Student: The target is a DUF3471 domain-containing protein from the Terrabacteria group, possibly just one domain of it.

Target sequence: MVRRPTNRLPEYVGNYKAHAGIGMTVEVEEGKLMLTMNKAKIPLRSVEEDGFALNVGGNENVLRFTRDSQGNLNRINLGGMMPLIKEIAV

The starting design is a 92-residue minibinder: NVEEELYAVLDVSLDGADSEEVARILRRQLRRLREIRRRIRRQGGGRRRAFRLLRAVLTFLLIVAIAYEVDDETEEEIQRLIREVNAAIAAN

Co-folded model of the target and the binder:
């Protein structure tokens, strides 16, 4: 059973980068997780543990957050295939 | 290899780019992606996996197109290619 506690959303916050190039930001806004890039904000809807759905141009997609062996979030995968690596906060 | 080339499509900088420059970048990467799709169609195995990665890359580029408010034609081109790749995944 997957619990959906909104007070745990800050765990996902961060900057995530595709390889050496384009990145996006995950933020909490008004109790919701948002994917942001430039000025766009796309709401993320919880669908499973560490998994969030988003609508992109009328197409539903899933972002899945991955944890390391210590339980720390270190990346997301778009469509299960394309990783974006969490940048280390200063 | 096809998967390495797919990941390389995202190895671009958007720092300081306006929507017109982003649109040019996207159209260039879409040309690369169409060539890669032709190669996927010809490979002997792993086509479904390669098409799924192609779809993920295209989806990321669609997010970029929306975020930078690129022209409707460029955005529609990405969406059309996603629909074609979805059909290819279903066929394999």

How does it sit on the target?

Tutor: All structures and effects here are computed, not measured, and come from comparing predicted interfaces. The binder's third helix lies across a largely hydrophobic patch of strands. Its Phe60 nestles among target Ile22, Met24, Leu78, Met82 and Leu84. Earlier in that helix, Arg49, Arg52 and Leu53 gather around target Met81, while further along Ile63, Val64, Ala67 and Tyr68 cover target Met37. From the first helix, Tyr7 hydrogen-bonds to the backbone of target Met81, and in the following loop Val12 and Leu14 meet target Ile22.

Student: Call the best design so far the parent. What happens on changing the binder's Tyr7 to Trp and Leu62 to Val?

Tutor: The design ranks worse. Trp7 lies against target Met81, Met82 and Pro83 but lacks the tyrosine's backbone hydrogen bond. Val62, in the third helix, still meets target Val56. Either the missing bond or the shorter side chain could be responsible.

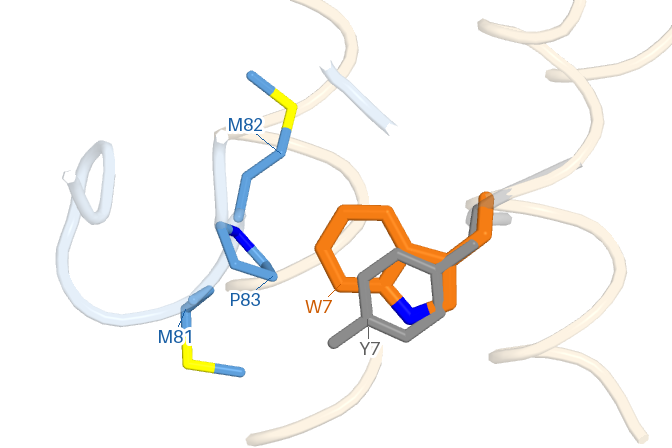
Tyr7 to Trp beside target Met81, Met82 and Pro83, with the old side chain gray, the new one orange and target residues blue. Throughout, dashed lines are the polar contacts of just the one model drawn; the text goes by what most predictions agree on, which may be fewer bonds.

Student: What about Leu10 to Ile, Arg52 to Gln and Tyr68 to Leu?

Tutor: That is a predicted loss. Ile10, in the first helix, keeps target Met82 but loses Ala18, and Gln52 lets go of target Met81. Leu68 retains the tyrosine's partners. Thinner packing in several places is a plausible cause.

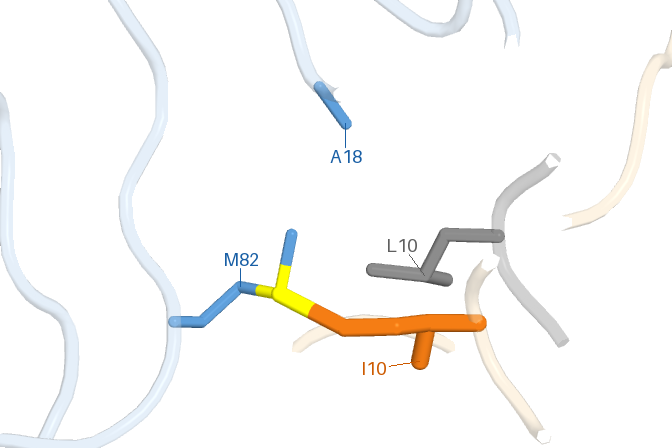
Leu10 to Ile, with target Ala18 and Met82.

Student: And Thr59 to Gly with Phe60 to Lys?

Tutor: The predicted effect is negative, and the binder sits differently. Gly59 hardly reaches the target. Lys60 hydrogen-bonds to target Asn61 but keeps only Leu78 of the ring's hydrophobic partners. A charge probably suits that patch poorly, and glycine may also loosen the helix.

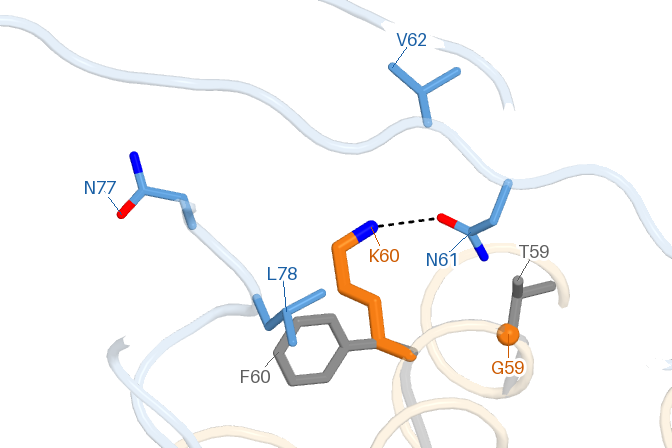
Phe60 to Lys and Thr59 to Gly, with the old binder laid onto the new pose near target Asn61, Val62, Asn77 and Leu78.

Student: How do Tyr68 to Trp and Asn86 to Asp fare?

Tutor: This design ranks better and becomes the parent. Trp68 meets target Met37 and Asn38, as tyrosine does, but its larger ring may cover them more fully. Nearby, binder Ala67 gains a backbone hydrogen bond and Glu69 a salt bridge, both with target Lys39. Binder Arg55 also bonds to target Asn61. Asp86, in the fourth helix, has no lasting contact, though an indirect contribution remains possible.

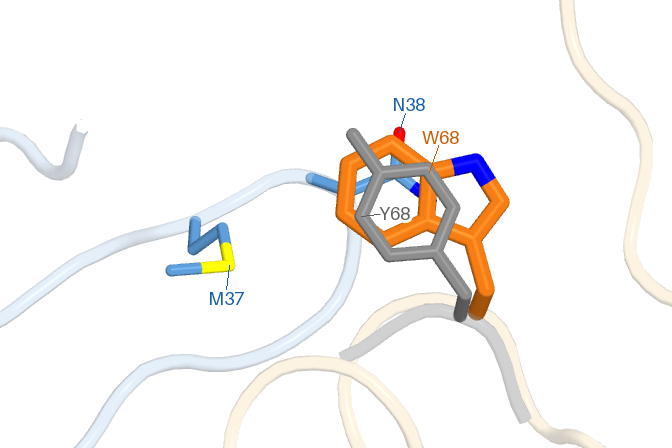
Tyr68 to Trp, with target Met37 and Asn38.

Student: What comes of Leu10 to Met and Ala67 to Val?

Tutor: A large predicted loss. Met10 preserves the leucine's contacts. Val67 reaches target Ala40 but loses the backbone hydrogen bonds to target Asn38 and Lys39, and binder Glu69 loses its salt bridge. This suggests position 67 must be small for the backbones to approach, although the change isn't isolated.

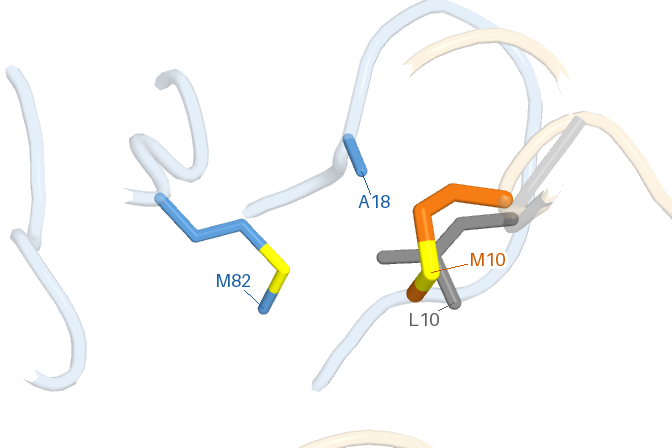
Leu10 to Met, with target Ala18 and Met82.

Student: Suppose we change Arg52 to Tyr and Ala56 to Pro?

Tutor: The ranking is about the same, so the parent stays. Tyr52 only grazes target Met81, while Pro56, also in the third helix, fits more closely than alanine against target Leu78 and Met82. These shifts may offset each other.

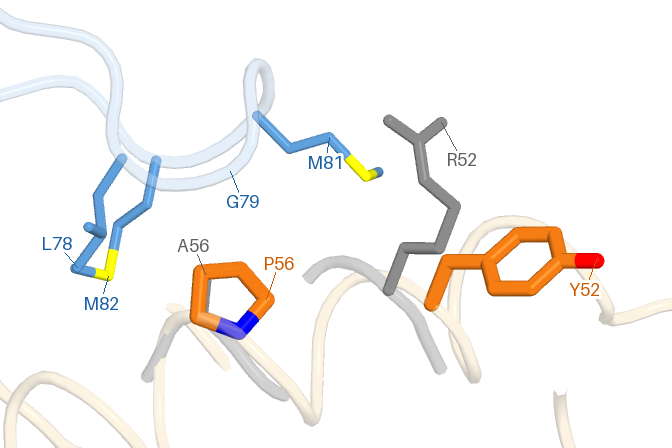
Ala56 to Pro and Arg52 to Tyr, with target Leu78, Gly79, Met81 and Met82.

Student: What about Leu14 to Met, Arg52 to Gln and Gln79 to Tyr?

Tutor: That ranks worse. Met14 and Gln52 keep their partners. In the fourth helix, Tyr79 rests against target Gly57 and Asn59 but gives up glutamine's hydrogen bond to the Gly57 backbone. That bond may matter, though some hydrophobic contacts also disappear elsewhere.

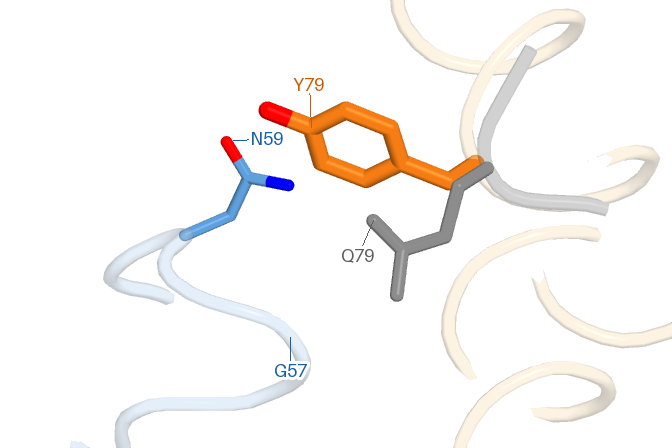
Gln79 to Tyr, with target Gly57 and Asn59.

Student: And Val64 to Ile with Gln79 to Asn?

Tutor: A predicted gain, and both changes carry forward. Asn79 keeps the bond to target Gly57 and adds one to Asn59, so the shorter amide seems to fit this polar spot. Ile64 stays on target Met37, though here it loses Ile22, and binder Ile63 now reaches target Met24. Either change could be contributing.

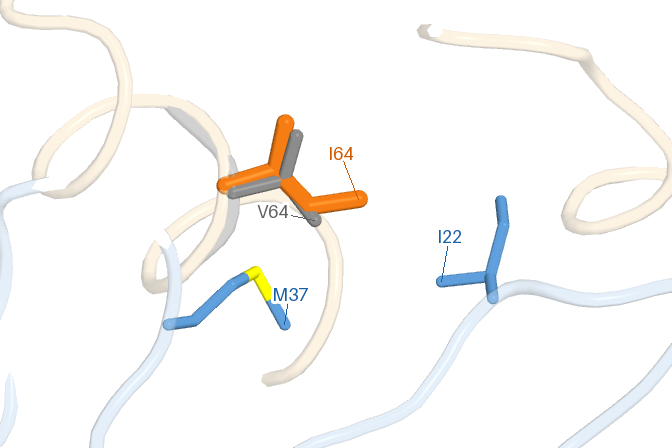
Val64 to Ile, with target Ile22 and Met37.

Student: How does the design with Val57 to Ile and Trp68 to Gln compare?

Tutor: It ranks far worse. Gln68 loses target Met37 and only brushes Asn38, while the backbone bond between binder Ala67 and target Lys39 disappears. Ile57, in the third helix, has less contact with target Met82 than valine does. Removing the large ring probably unsettles the end of that helix.

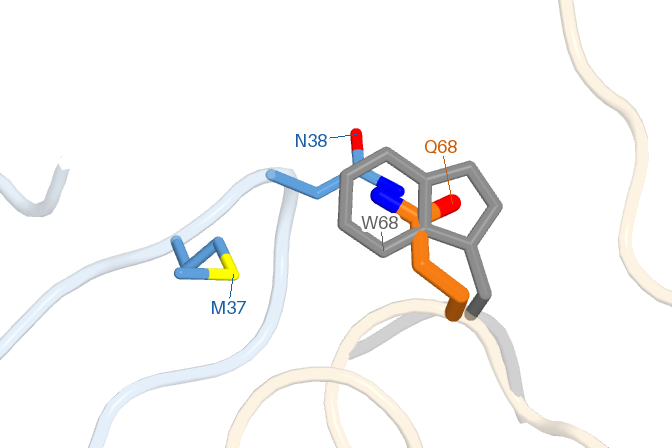
Trp68 to Gln, with target Met37 and Asn38.

Student: What do Val12 to Ile and Ala87 to Arg do?

Tutor: The predicted effect is roughly neutral, and neither is kept. The longer Ile12 settles against target Ile22, which valine only skims in the parent, but binder Phe60 loses target Leu78. Position 87, in the fourth helix, has no stable contact in either form.

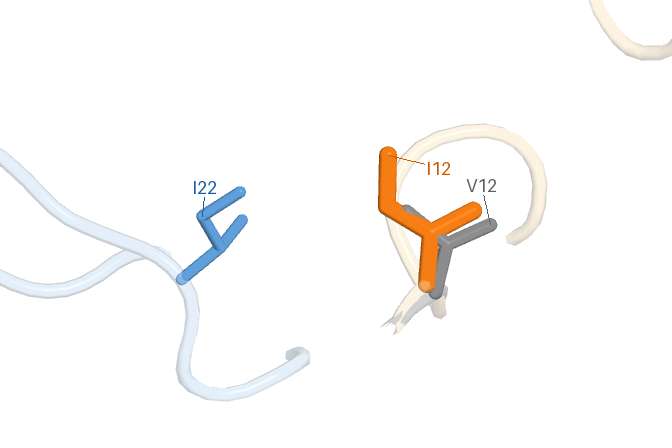
Val12 to Ile, with target Ile22.

Student: And Arg49 to Phe, Leu53 to Phe and Ile82 to Trp?

Tutor: They rank about level with the parent, which stays. Both phenylalanines lie against target Met81, and Phe53 adds target Met82. The binder's Trp82, in the fourth helix, meets target Asn59 and hydrogen-bonds to Asn61. However, binder Tyr7 and Arg55 lose their hydrogen bonds, so the added bulk appears to trade one interaction for another.

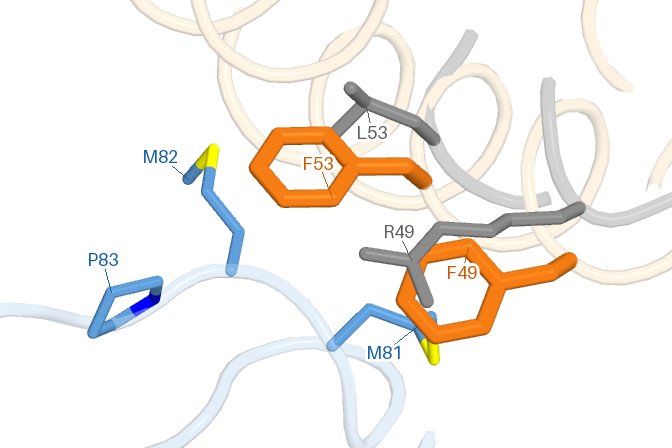
Leu53 to Phe and Arg49 to Phe, with target Met81, Met82 and Pro83.

Student: What if Arg52 to Tyr and Ala56 to Pro return, along with Phe60 to Tyr?

Tutor: The predicted effect is negative. Tyr60 hydrogen-bonds to the backbone of target Met82 but loses target Ala18 and Met37. Tyr52 leaves target Met81, while Pro56 picks it up. Since that pair is neutral on an earlier parent, suspicion falls on placing a hydroxyl in the hydrophobic center.

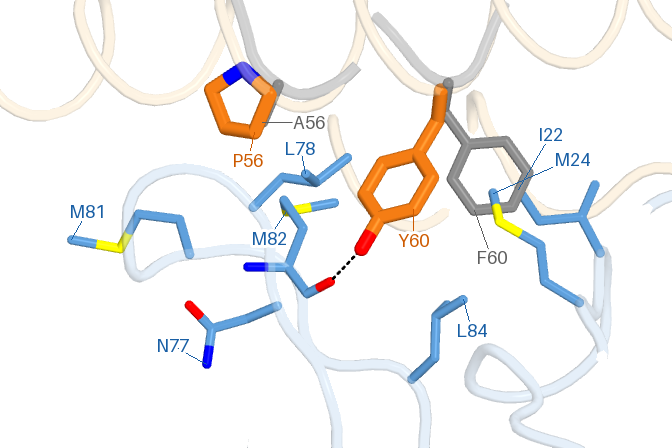
Phe60 to Tyr and Ala56 to Pro, with target residues including Ile22, Met24, Leu78, Met82 and Leu84.

Student: How about Val12 to Ile, Leu30 to Ala and Val57 to Ile?

Tutor: The predicted effect is positive, making this the new parent. Ile12 again sits closer to target Ile22, Ile57 only grazes target Met82, and position 30, in the second helix, has no lasting target contact before or after. The contacts don't really explain the gain, since Ile12 also appears in a neutral design.

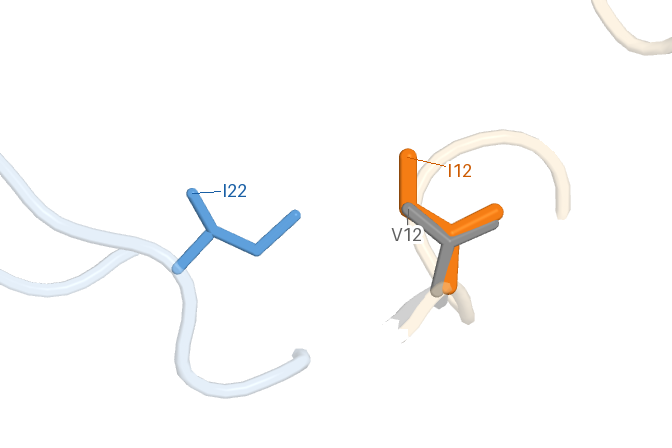
Val12 to Ile, beside target Ile22.

Student: What follows from reverting Ala30 to Leu and Trp68 to Tyr?

Tutor: A predicted loss. Tyr68 keeps target Asn38 but in this setting misses Met37, while Leu30 remains outside the interface. That fits a preference for the larger ring, though position 30 could act through the binder's own fold.

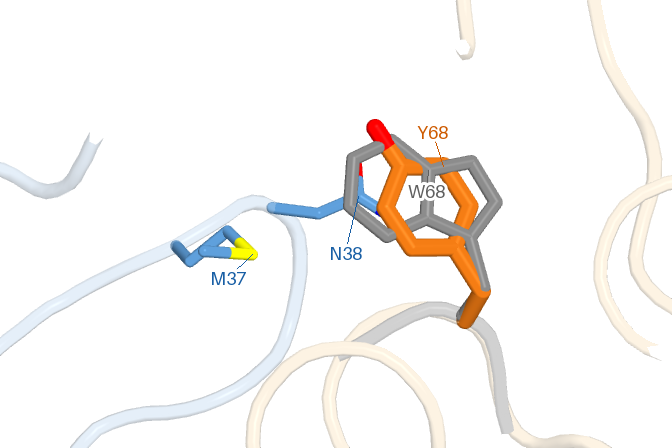
Trp68 to Tyr, with target Met37 and Asn38.

Student: And Trp68 to Tyr with Asn79 to Gln?

Tutor: This also ranks worse. Tyr68 again misses target Met37, and Gln79 keeps the bond to target Gly57 but not to Asn59. Both losses plausibly count, despite some new packing along the third helix.

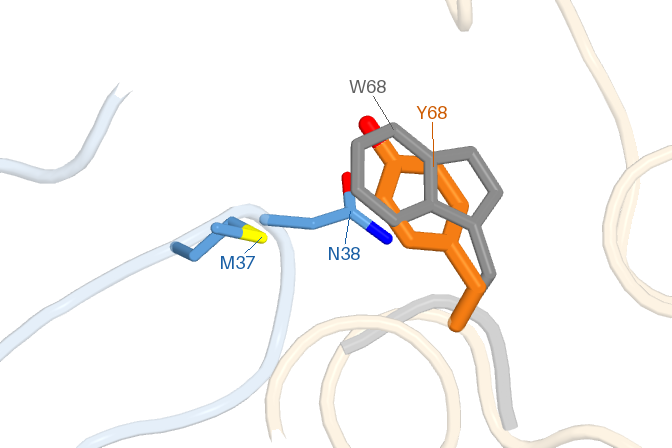
Trp68 to Tyr, beside target Met37 and Asn38.

Student: What happens with Thr59 to Ile, Phe60 to Tyr and Trp68 to Asp?

Tutor: The predicted loss is large. Ile59 still touches target Asn61 but cannot make threonine's hydrogen bond. Tyr60 bonds to the backbone of target Ile22 while losing Met37, Leu78 and Leu84. Asp68 bonds to target Asn38 but leaves Met37, and binder Ala67 loses its bond to target Lys39. The new polar interactions seem a poor exchange for hydrophobic coverage, though the blame can't be divided.

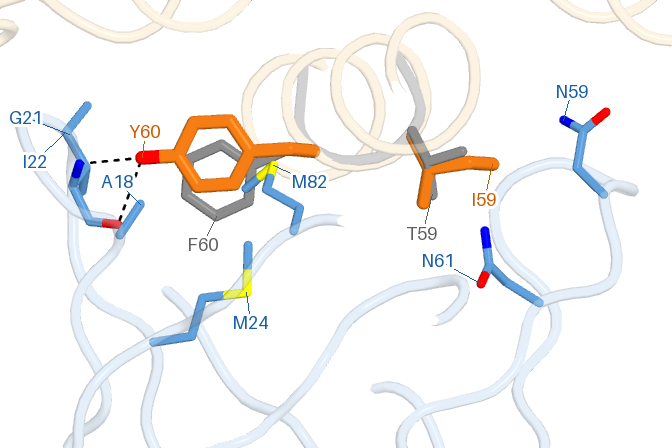
Phe60 to Tyr and Thr59 to Ile, with target residues including Ile22, Met24, Asn59, Asn61 and Met82.

Student: And Arg52 to Glu with Leu62 to Lys?

Tutor: The design ranks worse. Glu52 still meets target Met81, and Lys62 keeps target Val56 while bonding to the Gly57 backbone. Binder Asn79 loses its own bond to that glycine, and Arg55 its bond to target Asn61. The lysine may simply displace an existing interaction.

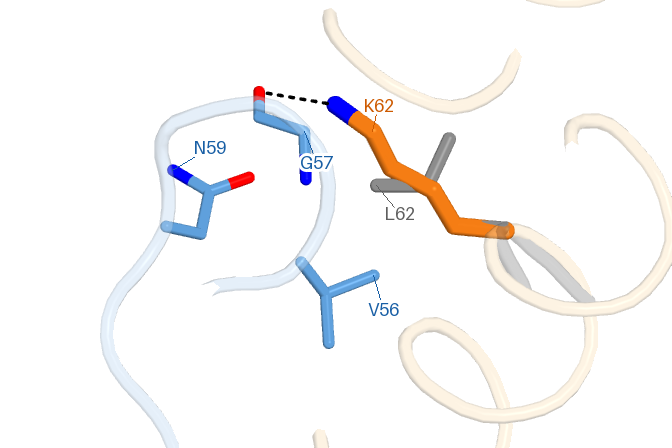
Leu62 to Lys, with target Val56, Gly57 and Asn59.

Student: Which design is best overall?

Tutor: The current parent, which ranks far better than the start and has a confidently predicted interface. It carries Val12 to Ile, Leu30 to Ala, Val57 to Ile, Val64 to Ile, Tyr68 to Trp, Gln79 to Asn and Asn86 to Asp.

Its sequence is: NVEEELYAVLDISLDGADSEEVARILRRQARRLREIRRRIRRQGGGRRRAFRLLRAILTFLLIIAIAWEVDDETEEEINRLIREVDAAIAAN

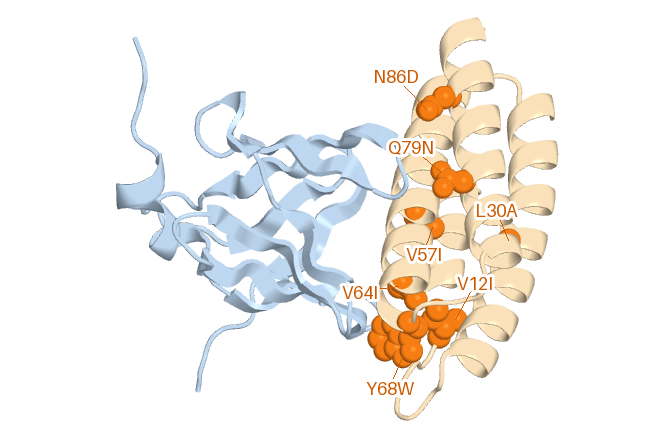
The whole final complex, with the target pale blue, the binder pale orange and side chains that differ from the start as orange spheres.

Student: So what does this target want from a binder?

Tutor: The predictions favor a hydrophobic helix face over its methionine-rich strands. Binder Phe60 fills the center, Ile63 and Ile64 lie alongside, and a large Trp68 covers target Met37 and Asn38. Aliphatic side chains at binder positions 12 and 14 flank target Ile22.

Around that core, they favor well-placed polar contacts: a small Ala67 whose backbone can approach target Asn38 and Lys39, Glu69 pairing with that lysine, Asn79 bridging target Gly57 and Asn59, and Arg55 and Thr59 bonding to target Asn61. Extra aromatic bulk near target Met81 brings no clear benefit.

They disfavor a charge or hydroxyl at binder position 60, smaller residues at 68, valine at 67, and new hydrogen bonds gained at the expense of existing contacts. Because every design combines changes, each of these single-position preferences remains an inference.